# Designing a nanobody against ribosomal protein eL31

The target is archaeal eL31, a protein of the large ribosomal subunit. The site spans its acidic N-terminal segment, a sheet with both nonpolar and charged residues, and nearby helices.

Target sequence: MEETEDITEERTYTVPLAKAYLRPPNKRARRAITLLKQFFARHMKPEELIILPEVNEYIFERGMVKPPRKVKIRATKSLEGVVTLYLTY

Starting nanobody: QVQLVESGGGLVQAGGSLRLSCAASGSISSRYTSGWYRQAPGKQRELVATIQADGDTDYADSVKGRFTISRDNAKNTVYLQMNSLKPEDTAVYYCRHRVPLREYILSYWGQGTQVTVSS

In silico complex, binder last:
Amino acid sequence: MEETEDITEERTYTVPLAKAYLRPPNKRARRAITLLKQFFARHMKPEELIILPEVNEYIFERGMVKPPRKVKIRATKSLEGVVTLYLTY
Amino acid sequence: QVQLVESGGGLVQAGGSLRLSCAASGSISSRYTSGWYRQAPGKQRELVATIQADGDTDYADSVKGRFTISRDNAKNTVYLQMNSLKPEDTAVYYCRHRVPLREYILSYWGQGTQVTVSS
């Protein structure tokens, strides 16, 4: 069965990721992803979280050692509580 | 269009294992995410496991360490390996695929497969 899930909320955030640099170099990009997830858990309280591949690609663009210190995200929340993270600039 | 067909359910004794499959018929965007949900009689449907387009997984606390979600992109098939099954796992299990688009999420559901765990 096919259906569409309507978006009920949309917000744009600049998410600070610099705290990822407190981890050993080879773990920084994974930490940046964790910080991103924690940020949206606090701010939008998702029932489910979807991180689109372009967000991951941006965070890993310069390898595991040099994630970006911030990322601009378009976040949508559906009626079912699904938060989806899109890369924006 | 796209149809999702679950299989692999059945009757199993507690402590046993089952592997559920969710095969997509038709063409789906290569960037879908998937989840397994379950609904026991008289209860609300609950999320069991998810797998993101990049392969990242997440699990409900009640199944962590016992269930594993995986995906075979070549076959457009998502699996749920269920080990150490308990009577509390008895439910109809549904797979769901999501394709997030710019202004909405395109979502597909399977018809469900029964899992019954006897003591």
């Amino acid at each position: 069965m096919e259906e569409t899930e309507d978006i009920t909320e949309e917000r744009t955030y600049t998410v600070p990721l610099a705290k990822a640099y407190l981890r050993p170099p080879n773990k920084r990009a994974r930490r940046a992803i964790t910080l991103l997830k924690q940020f949206f858990a606090r701010h939008m309280k998702p029932e489910e979280l979807i991180i689109l591949p372009e967000v991951n690609e941006y965070i890993f663009e310069r390898g595991m050692v040099k994630p970006p210190r911030k990322v601009k995200i378009r976040a949508t929340k559906s009626l079912e509580g699904v938060v989806t993270l899109y890369l924006t600039y | 269009q796209v149809q999702l067909v679950e299989s692999g359910g059945g009757l199993v004794q507690a402590g046993g294992s089952l592997r559920l499959s969710c095969a997509a018929s038709g063409s789906i965007s290569s960037r879908y995410t998937s989840g397994w949900y379950r609904q026991a009689p008289g209860k609300q449907r609950e999320l069991v496991a998810t797998i993101q387009a990049d392969g990242d997984t997440d699990y409900a606390d009640s199944v962590k360490g016992r269930f594993t979600i995986s995906r075979d992109n070549a076959k457009n098939t998502v699996y749920l390996q269920m080990n150490s099954l308990k009577p509390e796992d008895t439910a109809v299990y549904y797979c769901r695929h999501r394709v997030p688009l710019r202004e909405y999420i395109l979502s597909y559901w399977g018809q469900g497969t029964q899992v019954t765990v006897s003591s």

All structures and binding effects here are computed, and none has been checked by experiment. Numbering runs sequentially along each chain, not by an antibody scheme. Each trial is compared with the parent sequence, the best design so far.

## The target's sheet and acidic patch

Q: In the binder's CDR3, P100 rests on target I50, L52 and T84, and the L101 backbone hydrogen-bonds to target Y86. What do P100V and L101Y do together?

A: Predicted affinity falls, and no reliable pose emerges. Losing proline's rigidity may loosen the loop, but neither substitution is isolated.

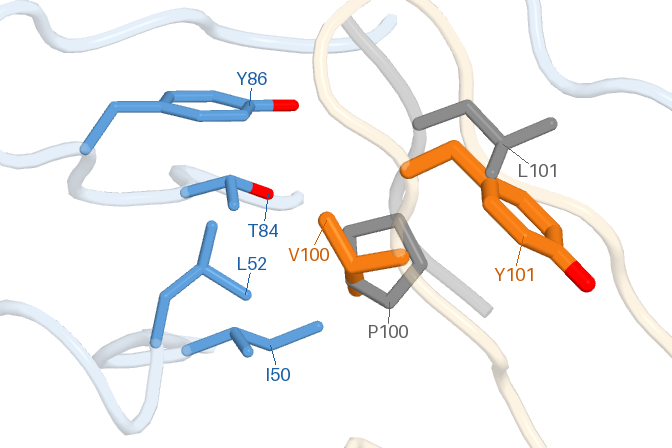
P100V and L101Y near target I50, L52, T84 and Y86, with old side chains gray, new ones orange and target residues blue. Dashes in these pictures mark polar contacts in a single prediction; the text goes by what most predictions agree on, which may be fewer bonds.

Q: Binder R98 forms salt bridges with target E5, E48 and E80. How does R98L fare?

A: It is expected to hurt greatly, and the binder's placement becomes uncertain. Leucine probably leaves these clustered negative charges short of a partner.

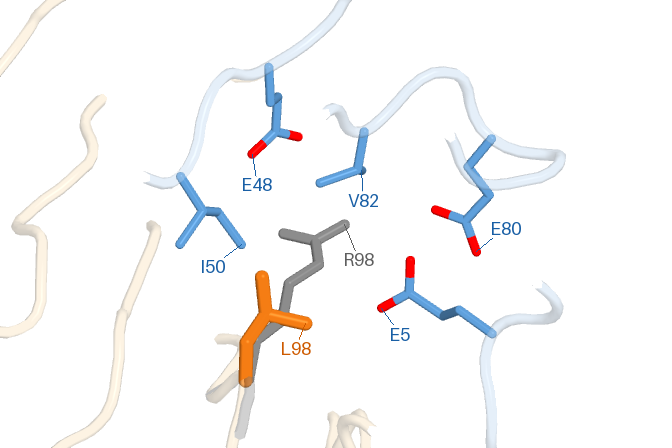
R98L, overlaid on the parent's pose, near target E5, E48 and E80.

Q: Binder Q52 hydrogen-bonds to the backbone of target L49 and I51, while binder E103 pairs with target R74. What follows from Q52T with E103S?

A: Predicted affinity falls sharply, with no dependable pose. Threonine may be too short to reach that backbone, though either substitution could contribute.

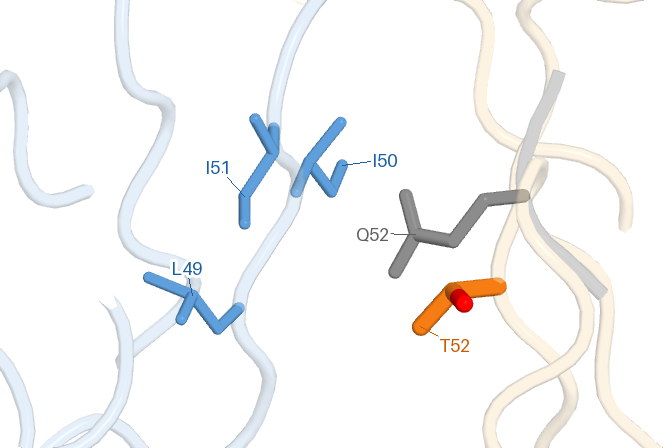
Q52T beside target L49, I50 and I51.

Q: What if R98Y puts tyrosine in place of the arginine bridging target E5, E48 and E80?

A: A large loss of affinity is predicted, and the pose is unresolved. A hydroxyl can hydrogen-bond, but apparently cannot replace a positive charge here.

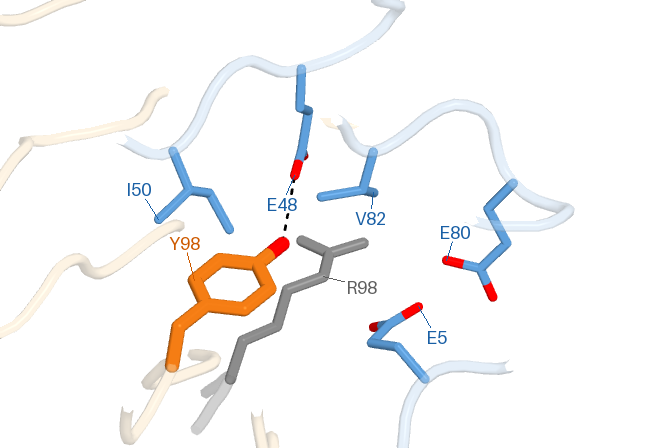
R98Y near target E5, E48 and E80.

Q: Binder I105 pairs its backbone with that of target E5 and lies against E5 and V82. What does I105H do?

A: It is expected to hurt badly, leaving no trustworthy pose. Isoleucine favors strands and nonpolar packing, and the more polar histidine likely serves both less well.

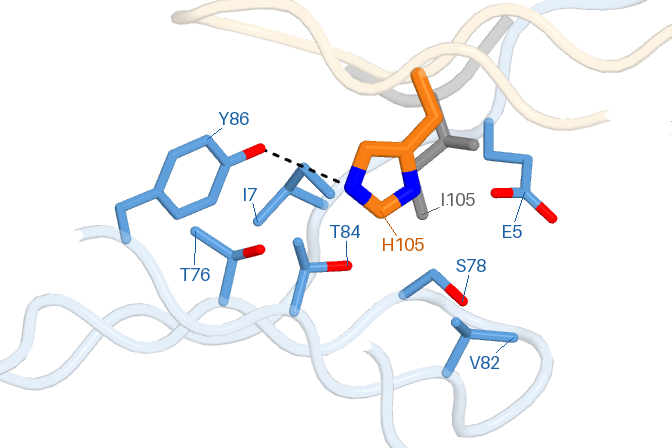
I105H near target E5, I7 and V82.

Q: Binder R102 makes a backbone hydrogen bond to target R74, with their positive charges close together. How does R102Y compare?

A: Predicted affinity falls steeply. The complex is too uncertain to interpret, and the old contacts do not explain why removing a repulsion costs so much.

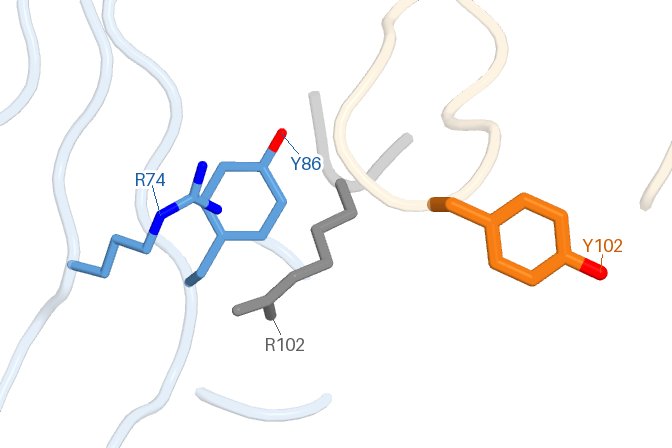
R102Y, overlaid on the parent's pose, near target R74 and Y86.

Q: Binder S107 hydrogen-bonds to target E5 and pairs backbones with target E3. What happens when S107R accompanies R102G, at the R74 contact?

A: The pair is expected to hurt severely, and no clear pose remains. Arginine may crowd serine's place, or glycine may make the loop too flexible.

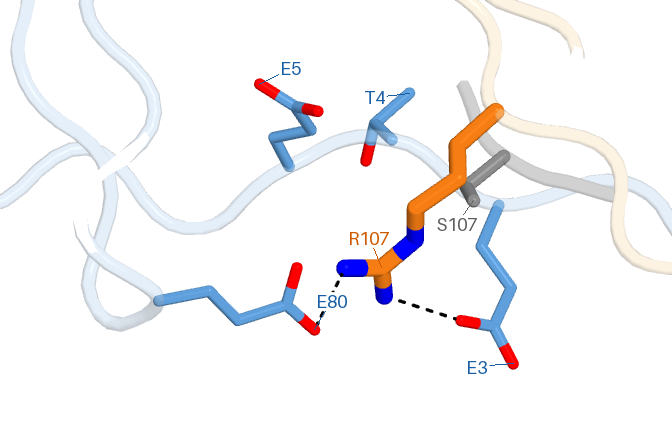
S107R near target E3, T4, E5 and E80.

Q: What does P100S alone do where the binder's proline meets target I50, L52 and T84?

A: Predicted affinity falls a long way, with the binding geometry in doubt. Small, polar serine plausibly gives up both loop rigidity and nonpolar contact.

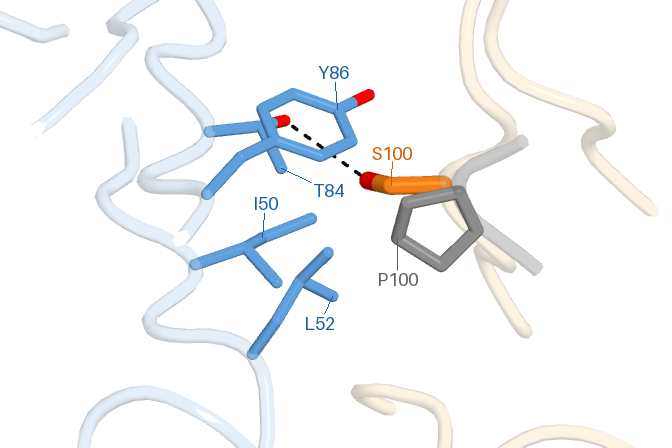
P100S near target I50, L52, T84 and Y86.

## The helix and neighboring sheet

Q: In CDR2, binder D54 hydrogen-bonds to target N56. What is the effect of D54Q?

A: Predicted affinity rises greatly, and D54Q enters the parent sequence. Q54 lies against N56, and binder R98 gains contact with target V82. A longer, neutral side chain may sit more comfortably against this acid-rich site.

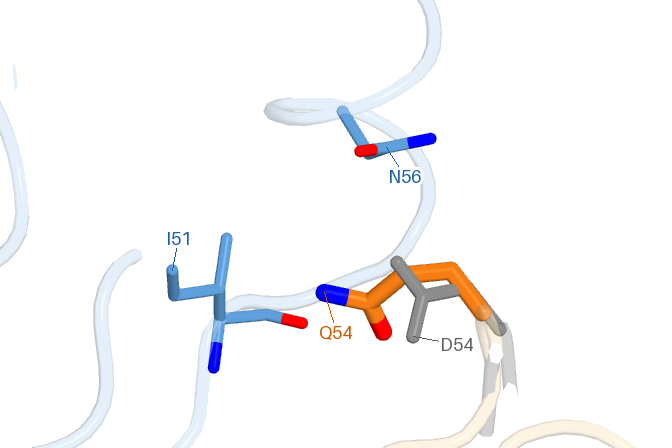
D54Q beside target I51 and N56.

Q: Binder P100 still touches target I50, L52 and T84. How does the larger, nonpolar P100I fare?

A: It is expected to hurt. I100 touches target L52 and Y86, and binder Q52 gains contact with I50. However, binder R98 loses its packing with I50 and V82, as does binder Y37 with E48. Together with the serine result, this suggests that proline's shape matters beyond hydrophobicity.

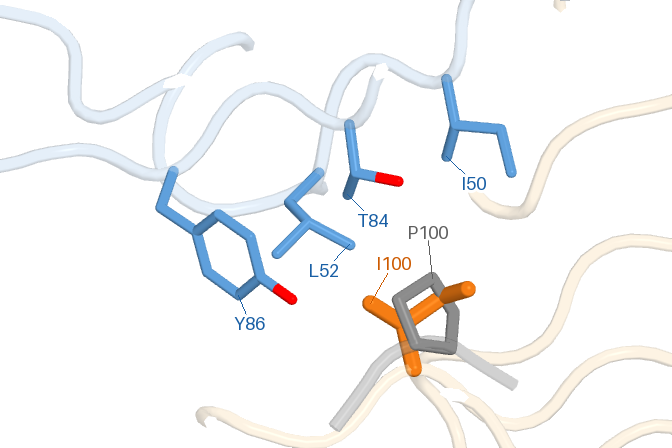
P100I near target I50, L52, T84 and Y86.

Q: In CDR1, binder R31 rests on target P53 and now forms a salt bridge with target E54. What does R31W do?

A: Predicted affinity falls. Tryptophan keeps the P53 contact but cannot form the salt bridge, the likely source of the loss.

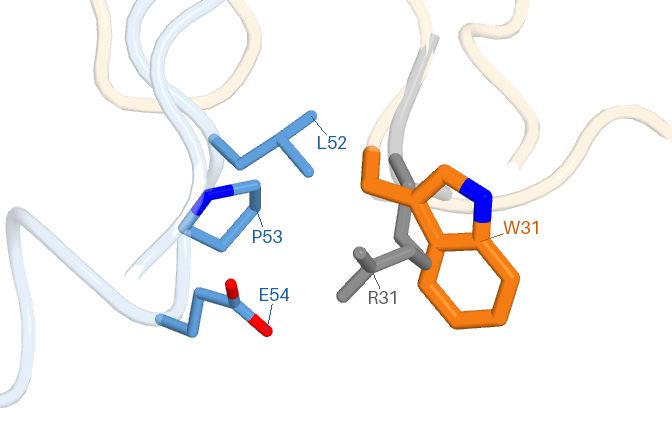
R31W beside target L52, P53 and E54.

## The N-terminal segment and helix contacts

Q: Binder Y108 lies against target E2. What comes of Y108W?

A: It is expected to help, and is carried forward. W108 still meets E2, although binder S107 loses its packing with target E5. The broader ring may cover the segment better, but the contacts offer no clear explanation.

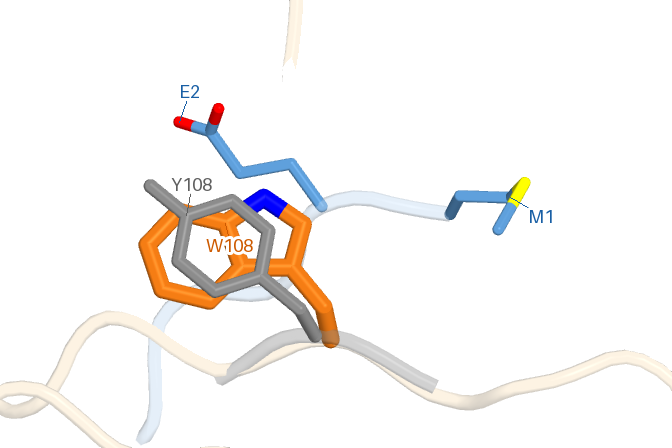
Y108W beside target M1 and E2.

Q: In this parent sequence, binder Q54 touches target N56 and hydrogen-bonds to the target's I51 backbone. How does Q54N compare?

A: Predicted affinity falls. N54 touches and hydrogen-bonds to N56 but loses I51, perhaps because it is shorter. Binder R102 also comes against the like-charged target R74.

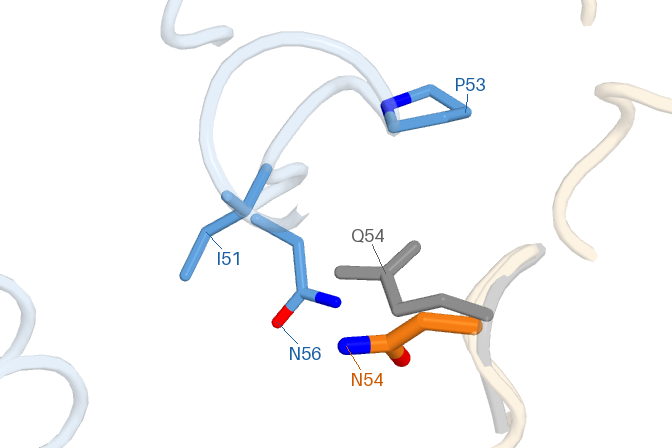
Q54N near target I51, P53 and N56.

## Charged contacts and the N-terminal strand

Q: Binder R98 bridges target E5, E48 and E80 and touches I50, while binder L106 meets target E2. What do R98W and L106V do?

A: They are expected to hurt greatly, and no convincing pose results. Lost charge would fit the other R98 trials, although L106V may contribute.

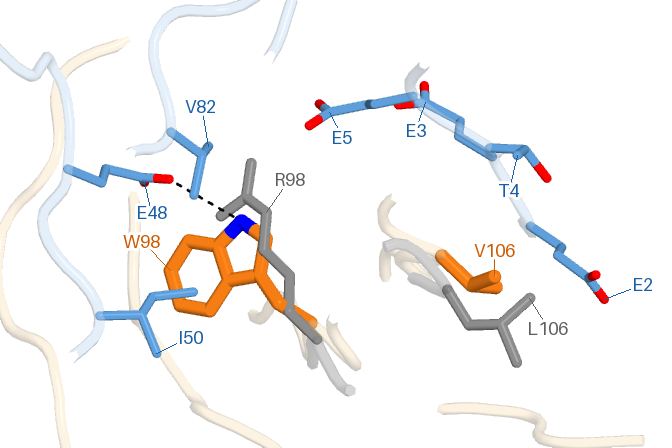
R98W and L106V near target E2, E5, E48 and I50.

Q: Salt bridges link binder D56 to target K37, and binder R96 to target E3, E5 and E80. What follows from D56T with R96P?

A: Predicted affinity falls sharply. The binder adopts another pose, in which neither new residue holds a consistent target contact. Lost charge pairing or a proline-distorted strand could be responsible, and the trial cannot separate the substitutions.

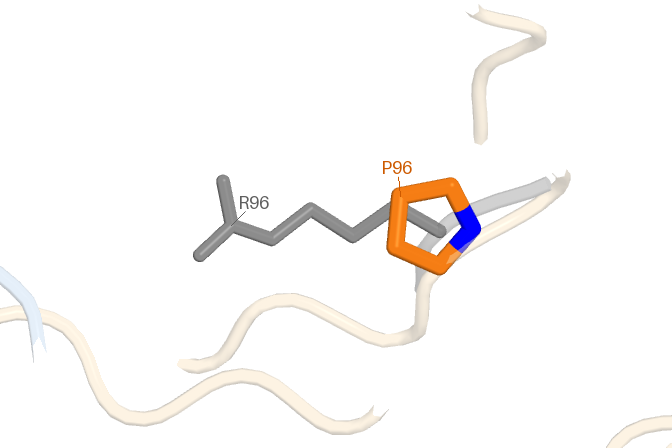
R96P, with the old binder overlaid on the new pose and no target residue near enough to draw.

Q: Binder E103 now sits near the like-charged target E10, and binder Y104 rests on target T4. What do E103S and Y104N do?

A: Predicted affinity rises, and both are kept. S103 just grazes target I7, while N104 retains the T4 contact. Relief of repulsion is plausible, but neither substitution can be credited alone. E103S also accompanied Q52T in a large predicted loss, so its context matters when judging it.

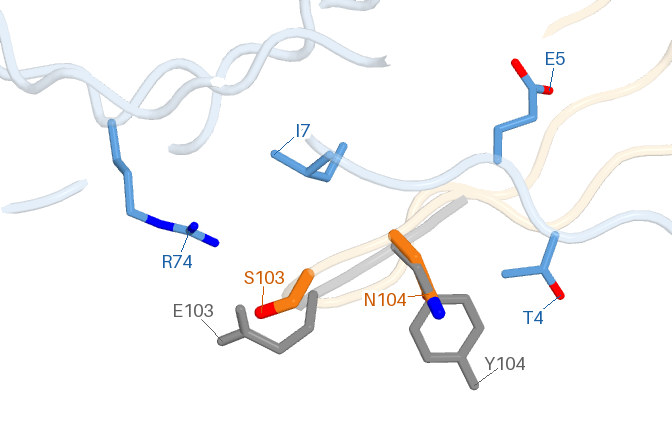
E103S and Y104N near target T4, E5, I7 and R74.

## The whole interface

The best design overall carries D54Q, E103S, Y104N and Y108W. It is predicted to bind far better than the starting nanobody, with a confidently modeled interface.

Final sequence: QVQLVESGGGLVQAGGSLRLSCAASGSISSRYTSGWYRQAPGKQRELVATIQAQGDTDYADSVKGRFTISRDNAKNTVYLQMNSLKPEDTAVYYCRHRVPLRSNILSWWGQGTQVTVSS

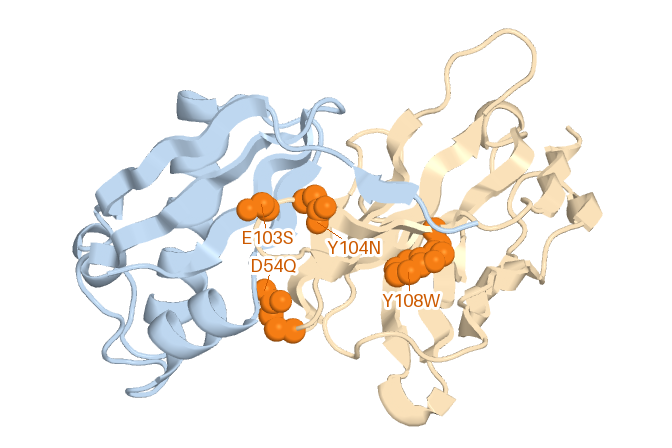
The final complex, with the target pale blue, the binder pale orange and side chains that differ from the start as orange spheres.

The predictions favor arginine at binder 98 and, less directly, at 96, facing the target's glutamates. They favor proline at 100 and nonpolar isoleucine at 105 against the sheet, with the backbones of 105 and 107 paired to the target's N-terminal strand. Around these, they favor glutamine at 54, tryptophan at 108, and arginine at 31 and 102. Support for binder Q52, D56, S107 and the small polar S103 and N104 comes only from paired substitutions.

The predictions argue against trading salt-bridging arginines for neutral side chains, replacing the loop's proline, putting histidine at 105, or shortening the side chain at 54.